Side-chain swaps in a minibinder against a Sushi domain-containing protein

The target is a Sushi domain-containing protein from Nematostella vectensis.

Target sequence: MACGVLASASKASPVPYKDVKCKQYPPPAHGQIVCERRDSSKDVHCRVSCNLYYDFEFLAAPDYICSDLDGKWSTQPAALTLPWPNCKIYTRGEPVP

Starting minibinder: GSKLKTYRIWAIPSNVGRPRVYVVDVETDALVKGFIVDFRKYGPNISDDDEVPVRLDIDGKEVVIRLRPSEDLNIVVEIEQ

In silico complex, binder last:
Amino acid sequence: MACGVLASASKASPVPYKDVKCKQYPPPAHGQIVCERRDSSKDVHCRVSCNLYYDFEFLAAPDYICSDLDGKWSTQPAALTLPWPNCKIYTRGEPVP
Amino acid sequence: GSKLKTYRIWAIPSNVGRPRVYVVDVETDALVKGFIVDFRKYGPNISDDDEVPVRLDIDGKEVVIRLRPSEDLNIVVEIEQ
């Protein structure tokens, strides 16, 4: 075994949501938020998703960004709604005309 | 002239067959369009192997992408102005 040092994989590091410096909005109801830091950036990138059989109440951003520099949330692409939507059950996905 | 403008088309799958689609101006990071494709509108038996054409109007040009229900798509397109 070489020295017992294990190299961490990847150029992105997981960040537990509780450690994100920006305002701690609740994660989506019936969903989750997963965050990571890319490279040595001052930004944390978070993505939201819904549990199986749920969908967002309105269009969520593909990327929510917390800046360590000013403690403010933003979205990529810019100017989508903050904070993220909650999830609601979508069990009646019948076709709609 | 032959000026090209670059857009990103980003589709994120959903657990209920309603992927979110975003068209983004790469230069400005501005959302051009955001919408949901609802695969249930194509029938109750659409499978993961089926593709639907998604027709987009970007700068007056029609762009067609083909999307499967669970596809994670992130492509860059160039549109002649």

Every structure here is a model, and every verdict on binding is computed from the modelled interface rather than measured.

1. S14P+L31F is predicted to be very harmful. In the starting binder, Ser14 lies in a loop that grazes target Asp55, while Leu31, on strand 3, rests against target Pro77 and Leu80. The variant has no reliable bound model. Proline may distort the loop, or the larger ring may crowd its neighbours.

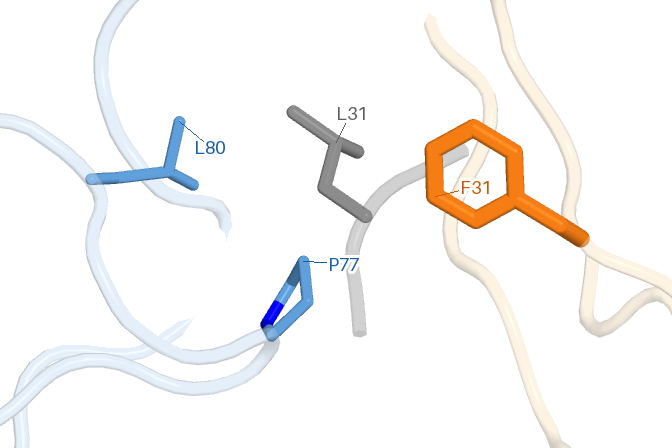
L31F overlaid on the earlier pose near target Pro77 and Leu80, with the old side chain gray, the new one orange and target residues blue. In every panel, a dashed line is a polar contact in that particular model; only those that persist from model to model count as bonds in the text.

2. W10I+Y22I is also predicted to be very harmful. Binder Trp10 (strand 1) and Tyr22 (strand 2) both lie against target Pro62, and the tyrosine also touches target Leu59 and hydrogen-bonds to the Ala60 backbone. Aromatic faces suit proline rings, so losing both may explain why this variant cannot be placed with confidence.

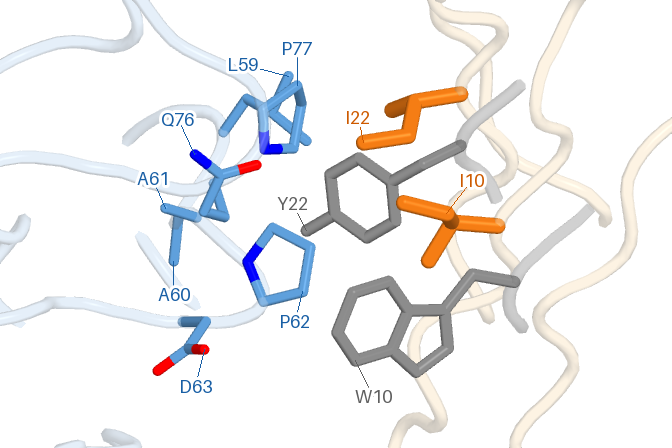
W10I and Y22I around target Leu59, Ala60, Pro62 and Gln76.

3. For S14V+D29P, the predicted harm is severe. Binder Asp29, on strand 3, makes a main-chain hydrogen bond with the backbone of target Ala78. Proline lacks an amide hydrogen and fits strands poorly, so it could upset this pairing. No dependable pose emerges, and the branched valine in the loop may share the blame.

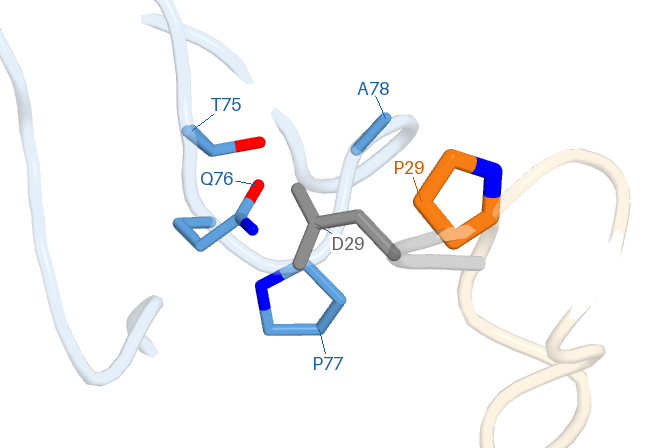
D29P beside the target stretch from Thr75 to Ala78.

4. R18Q+Y22A is predicted to be strongly harmful. Binder Arg18 reaches from its loop to form a salt bridge with target Asp55 and lean on Tyr90. Glutamine cannot supply that charge, and alanine removes the ring that meets target Leu59 and Pro62. Either loss could account for the lack of a credible complex.

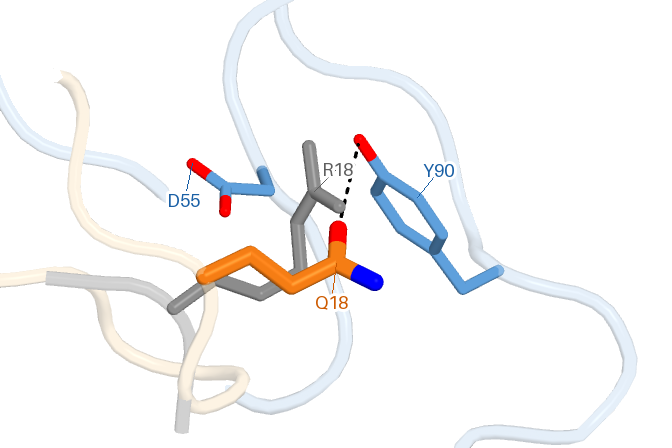
R18Q with target Asp55 and Tyr90.

5. S14F+R20M is predicted to be harmful. Binder Phe14 finds target Arg47 and Phe56. On strand 2, Met20 keeps arginine's contacts with target Phe56 and Leu59 but loses its hydrogen bond to the Ala60 backbone. Binder Asn15 trades a bond to the target Cys50 backbone for one to that of Tyr54, and the loop lets go of target Leu52 and Tyr53. The new packing apparently does not repay these losses.

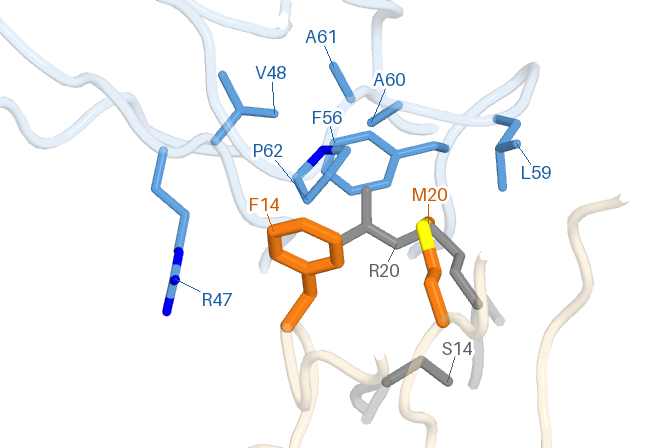
S14F and R20M among target Arg47, Phe56, Leu59 and Ala60.

6. The pair S14M+N15M is likewise predicted to be harmful. Binder Asn15 hydrogen-bonds to the backbone of target Cys50 and Asn51, whereas Met15 lies against target Asp55 and Tyr90, and Met14 meets Phe56. Binder Arg18 and Arg20 gain polar contacts, but Val16 loses target Tyr53, Asp55 and Tyr90, suggesting that methionine displaces a useful neighbour.

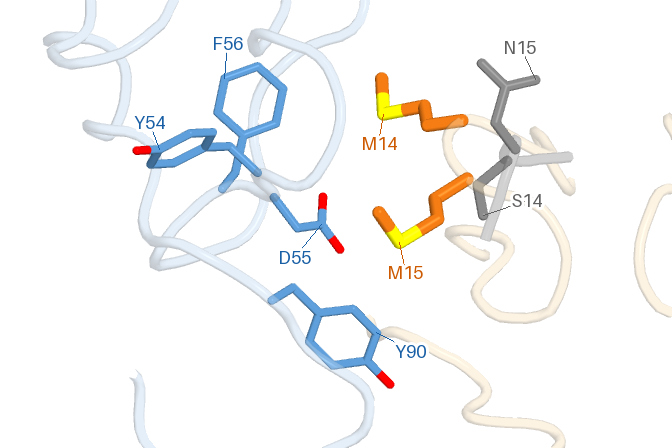
S14M and N15M near target Asp55, Phe56 and Tyr90, with the old binder overlaid on the new pose.

7. N15Q+D72E is predicted to be helpful, and replaces the starting design as the current lead. Binder Gln15 only brushes target Leu52 and Tyr53, and loop residue 72 has no stable partner before or after. Elsewhere, binder Tyr22 gains target Leu80 and binder Leu31 pairs backbones with target Ala78, while binder Arg20 and Asp38 lose hydrogen bonds. These contacts do not clearly explain the gain.

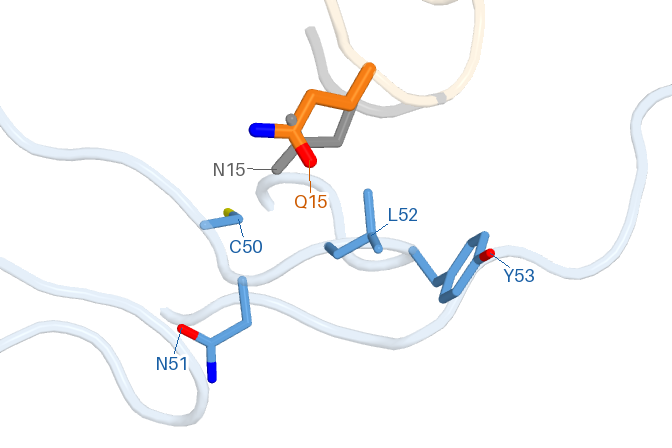
N15Q beside target Cys50, Asn51, Leu52 and Tyr53.

8. Against this lead, D29V+K41F is predicted to be harmful. Binder Val29 keeps the main-chain link to target Ala78 but cannot copy aspartate's hydrogen bond to Gln76. In a binder loop, Lys41 lies along target Glu94 and Pro97, whereas phenylalanine finds no lasting contact. Both losses may matter.

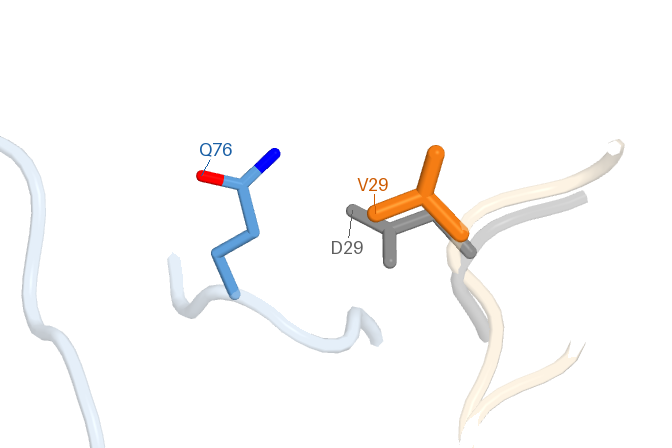
D29V next to target Gln76.

9. R18M+R20Q is predicted to be severely harmful. Binder Arg18 engages target Asp55 and Tyr90, and Arg20 stretches over target Phe56 and Leu59. With both positive charges gone, the model gives no trustworthy pose, perhaps because the target's aspartate is left without a countercharge.

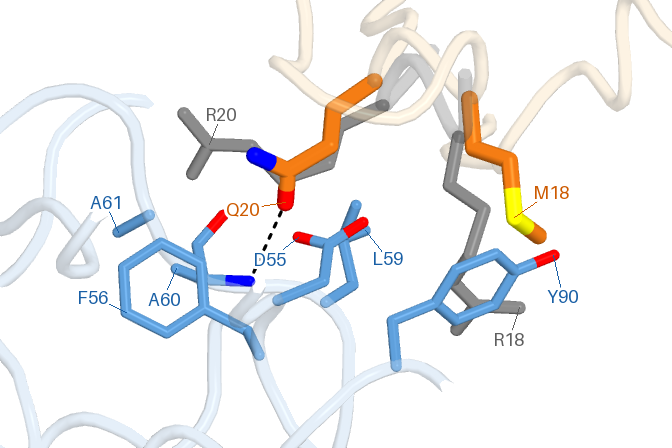
R18M and R20Q with target Asp55, Phe56, Leu59 and Tyr90.

10. Large harm is also predicted for D29I+G34Q. Isoleucine cannot make binder Asp29's hydrogen bond to target Gln76. Binder Gly34, further along strand 3, just reaches target Leu59 and may have little room for a side chain. Both explanations are tentative, since the variant's placement is uncertain.

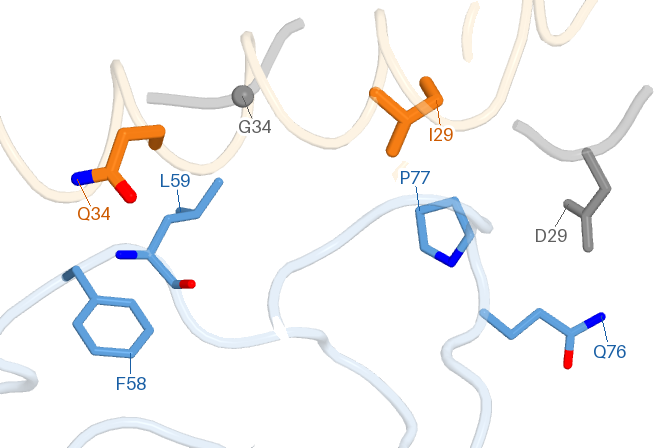
D29I and G34Q overlaid on the earlier pose near target Phe58, Leu59, Gln76 and Pro77.

11. I12W+Y22V is predicted to be very harmful. Binder Ile12, on strand 1, shares target Pro62 with Tyr22. As in steps 2 and 4, an aliphatic residue at position 22 accompanies the loss of a convincing complex. This points to a need for the ring, although the bulky tryptophan could also interfere.

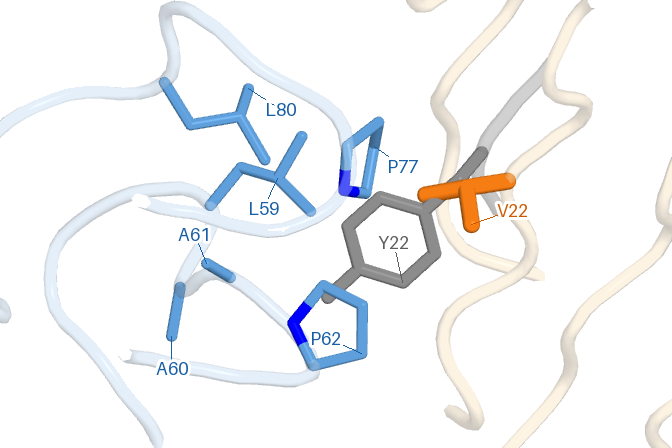
Y22V among target Leu59, Ala60, Pro62 and Leu80.

12. I12V+A30I is predicted to be harmless, but brings no gain and is not kept. The shorter binder Val12 loses target Pro62, while Ile30 on strand 3 only skims target Pro77 to Ala79. The binder shifts, its Tyr22 leaving target Leu80 and its Arg18 bonding to the target Phe56 backbone. The changes seem to balance.

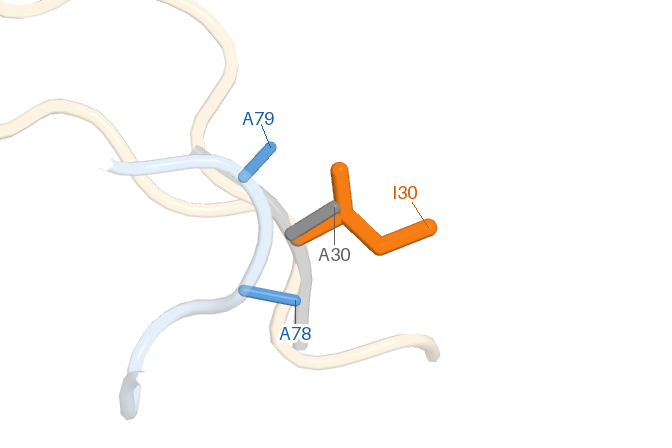
A30I beside target Ala78 and Ala79.

13. With D29Q+L31F, the predicted effect is harmful. Both binder positions keep their backbone pairing with target Ala78, but Gln29 loses the bond to target Gln76, and Phe31 exchanges target Pro77 for Leu59. Binder Asp38 regains target Tyr90 as binder Val16 loses target Tyr53. Polarity alone may not be enough to replace the aspartate.

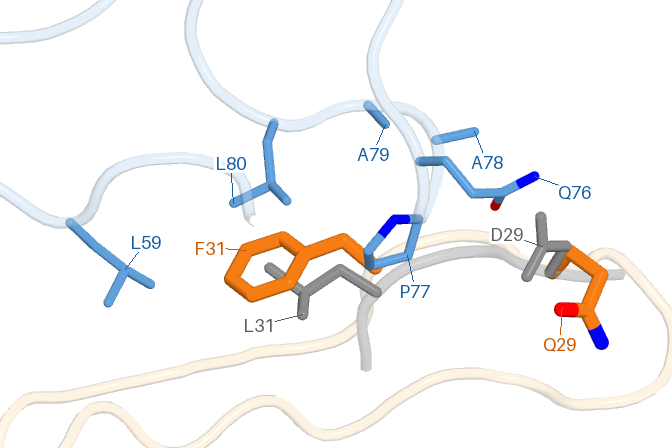
D29Q and L31F with target Leu59, Gln76, Pro77 and Leu80.

14. S14F+D29K is predicted to be strongly harmful. Binder Phe14 settles against target Val48 and Phe56, and Lys29 lacks the bond to target Gln76. In the shifted pose, binder Arg20 and Glu72 form salt bridges with target Asp55 and Arg47, yet binder Val16 loses target Tyr53, Asp55 and Tyr90. Bulk at position 14 may again be unseating the loop.

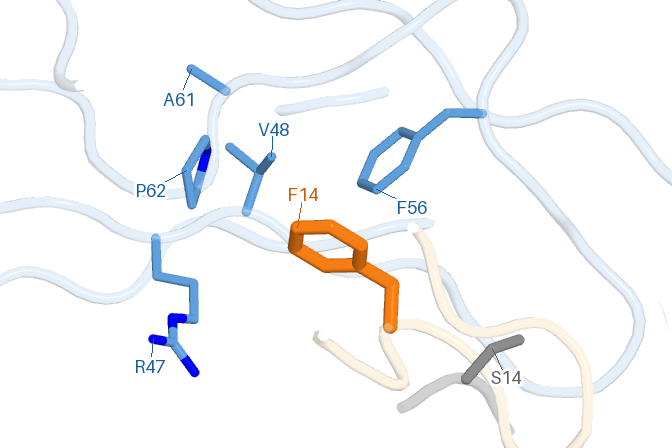
S14F near target Arg47, Val48 and Phe56, with the old binder overlaid on the new pose.

15. The conservative pair V24I+I79V is predicted to be harmless, and the current lead stays. Binder position 24, on strand 2, meets target Pro77 with either side chain, so the extra carbon appears tolerated. Binder position 79, on strand 6, makes no persistent contact in either form.

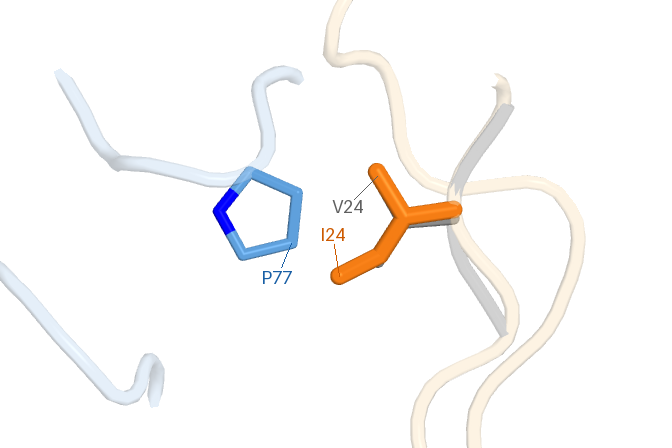
V24I against target Pro77.

16. R20Y+I36V is predicted to be helpful and is carried forward. Binder Tyr20 still covers target Phe56 and Leu59, and adds packing and a hydrogen bond with Asp55. A ring tipped with a hydroxyl plausibly suits this nonpolar patch with its acidic edge, though Val36 on strand 3, which gives up a faint touch on target Leu59, may contribute. Binder Gln15 gains target Asn51, and Asp29 adds contacts with target Pro77 and Ala78, while the Tyr22 and Leu31 contacts gained in step 7 lapse.

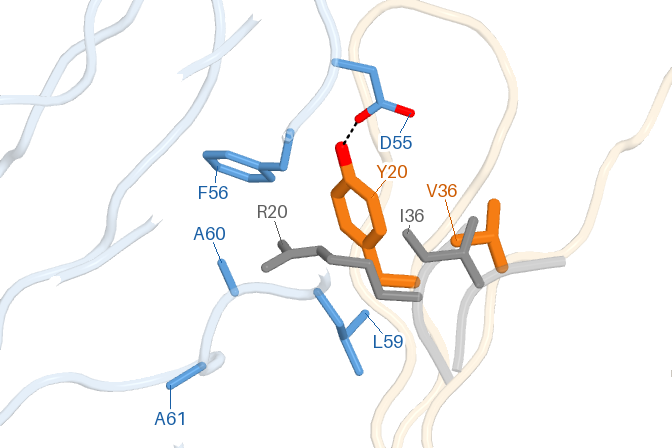
R20Y and I36V with target Asp55, Phe56 and Leu59.

17. R18I+A30W is predicted to be very harmful. Binder Ile18 still touches target Tyr90 but forfeits the Asp55 salt bridge. Binder Trp30 reaches target Ala79, while its neighbour Asp29 slips off target Pro77. Together with steps 4 and 9, this suggests that position 18 needs its charge.

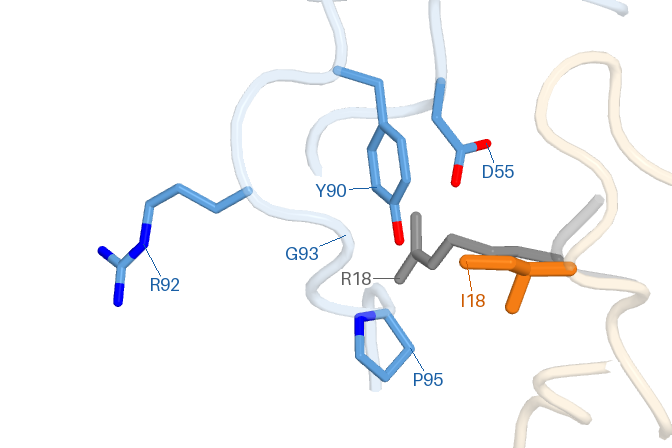
R18I among target Asp55, Tyr90 and Arg92.

18. Y20R+E72D restores two starting residues and is predicted to be harmful. Binder Arg20 bonds to the target Ala60 backbone in place of Asp55. In the current lead, Glu72 forms a salt bridge with target Arg47, which aspartate fails to make, perhaps for lack of reach. The contacts that binder Gln15 and Asp29 gained in step 16 also disappear.

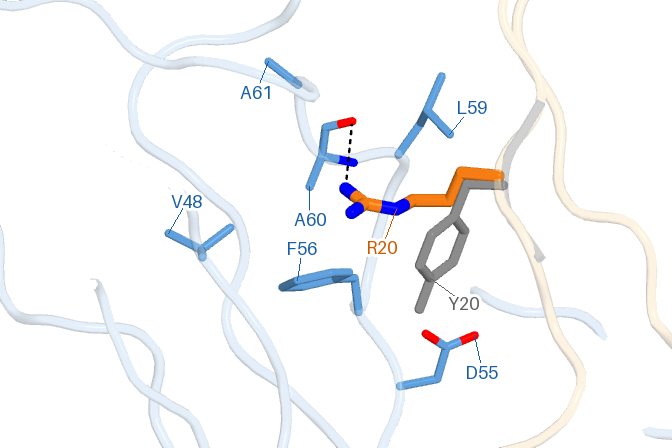
Y20R beside target Asp55, Phe56, Leu59 and Ala60.

19. Y20R+Y22F is predicted to be helpful and becomes the lead. Binder Arg20 now hydrogen-bonds to the backbone of both target Ala60 and Ala61. Binder Phe22 gives up tyrosine's bond to Ala60 and nestles against target Leu59, Ala61 and Pro62. Binder Trp10 gains target Gln76, while Gln15 leaves target Asn51. The contrast with step 18 suggests that context matters: removing the hydroxyl may free the target backbone for arginine, and Glu72 is retained here.

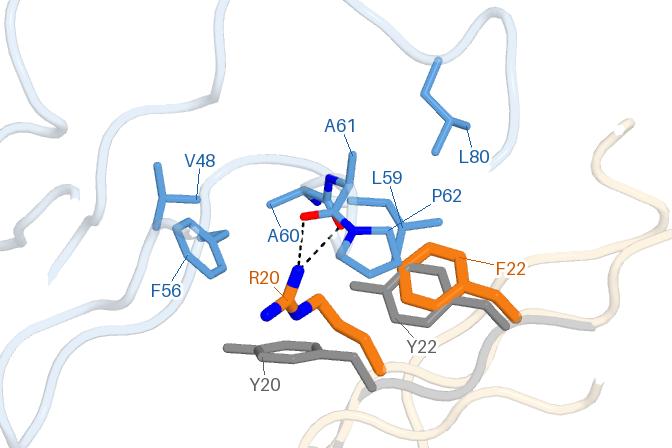
Y20R and Y22F with target Phe56, Leu59, Ala60, Ala61 and Pro62.

The design from step 19 is the best overall. It carries N15Q+Y22F+I36V+D72E and is predicted to bind far better than the start, with a confidently modelled interface.

Final sequence: GSKLKTYRIWAIPSQVGRPRVFVVDVETDALVKGFVVDFRKYGPNISDDDEVPVRLDIDGKEVVIRLRPSEELNIVVEIEQ

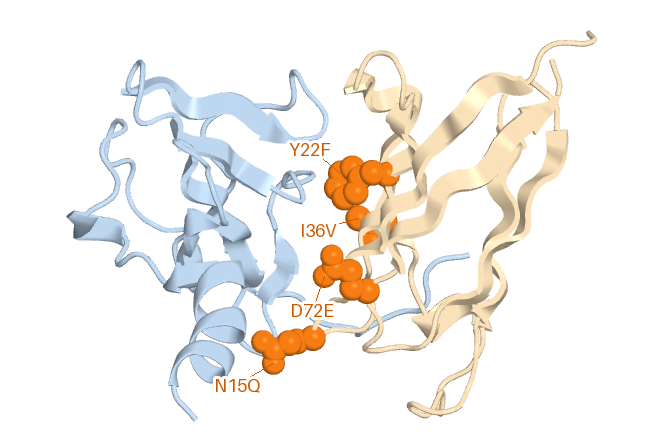
The whole final complex, with the target pale blue, the binder pale orange and side chains that differ from the start as orange spheres.

Because every swap comes with a partner, single-position preferences are inferences. The predictions favor an aromatic residue at binder position 22, phenylalanine in the best design, over target Leu59 to Pro62, supported by binder Trp10 and Ile12. Position 20 does best with a side chain that both covers target Phe56 and Leu59 and donates hydrogen bonds: tyrosine, or arginine alongside Phe22.

Around this centre, they favor binder Arg18 opposite target Asp55, binder Glu72 within reach of target Arg47, and binder Val16 seated against target Tyr53 and Tyr90. Binder Asp29 is preferred beside target Gln76 to Ala78, with aliphatic residues at 24 and 31 over target Pro77. Exchanges between valine and isoleucine appear tolerated at binder positions 12, 24, 36 and 79. The predictions argue against removing the ring at 22, neutralizing Arg18, replacing Asp29, or putting proline or a larger hydrophobic residue in place of Ser14.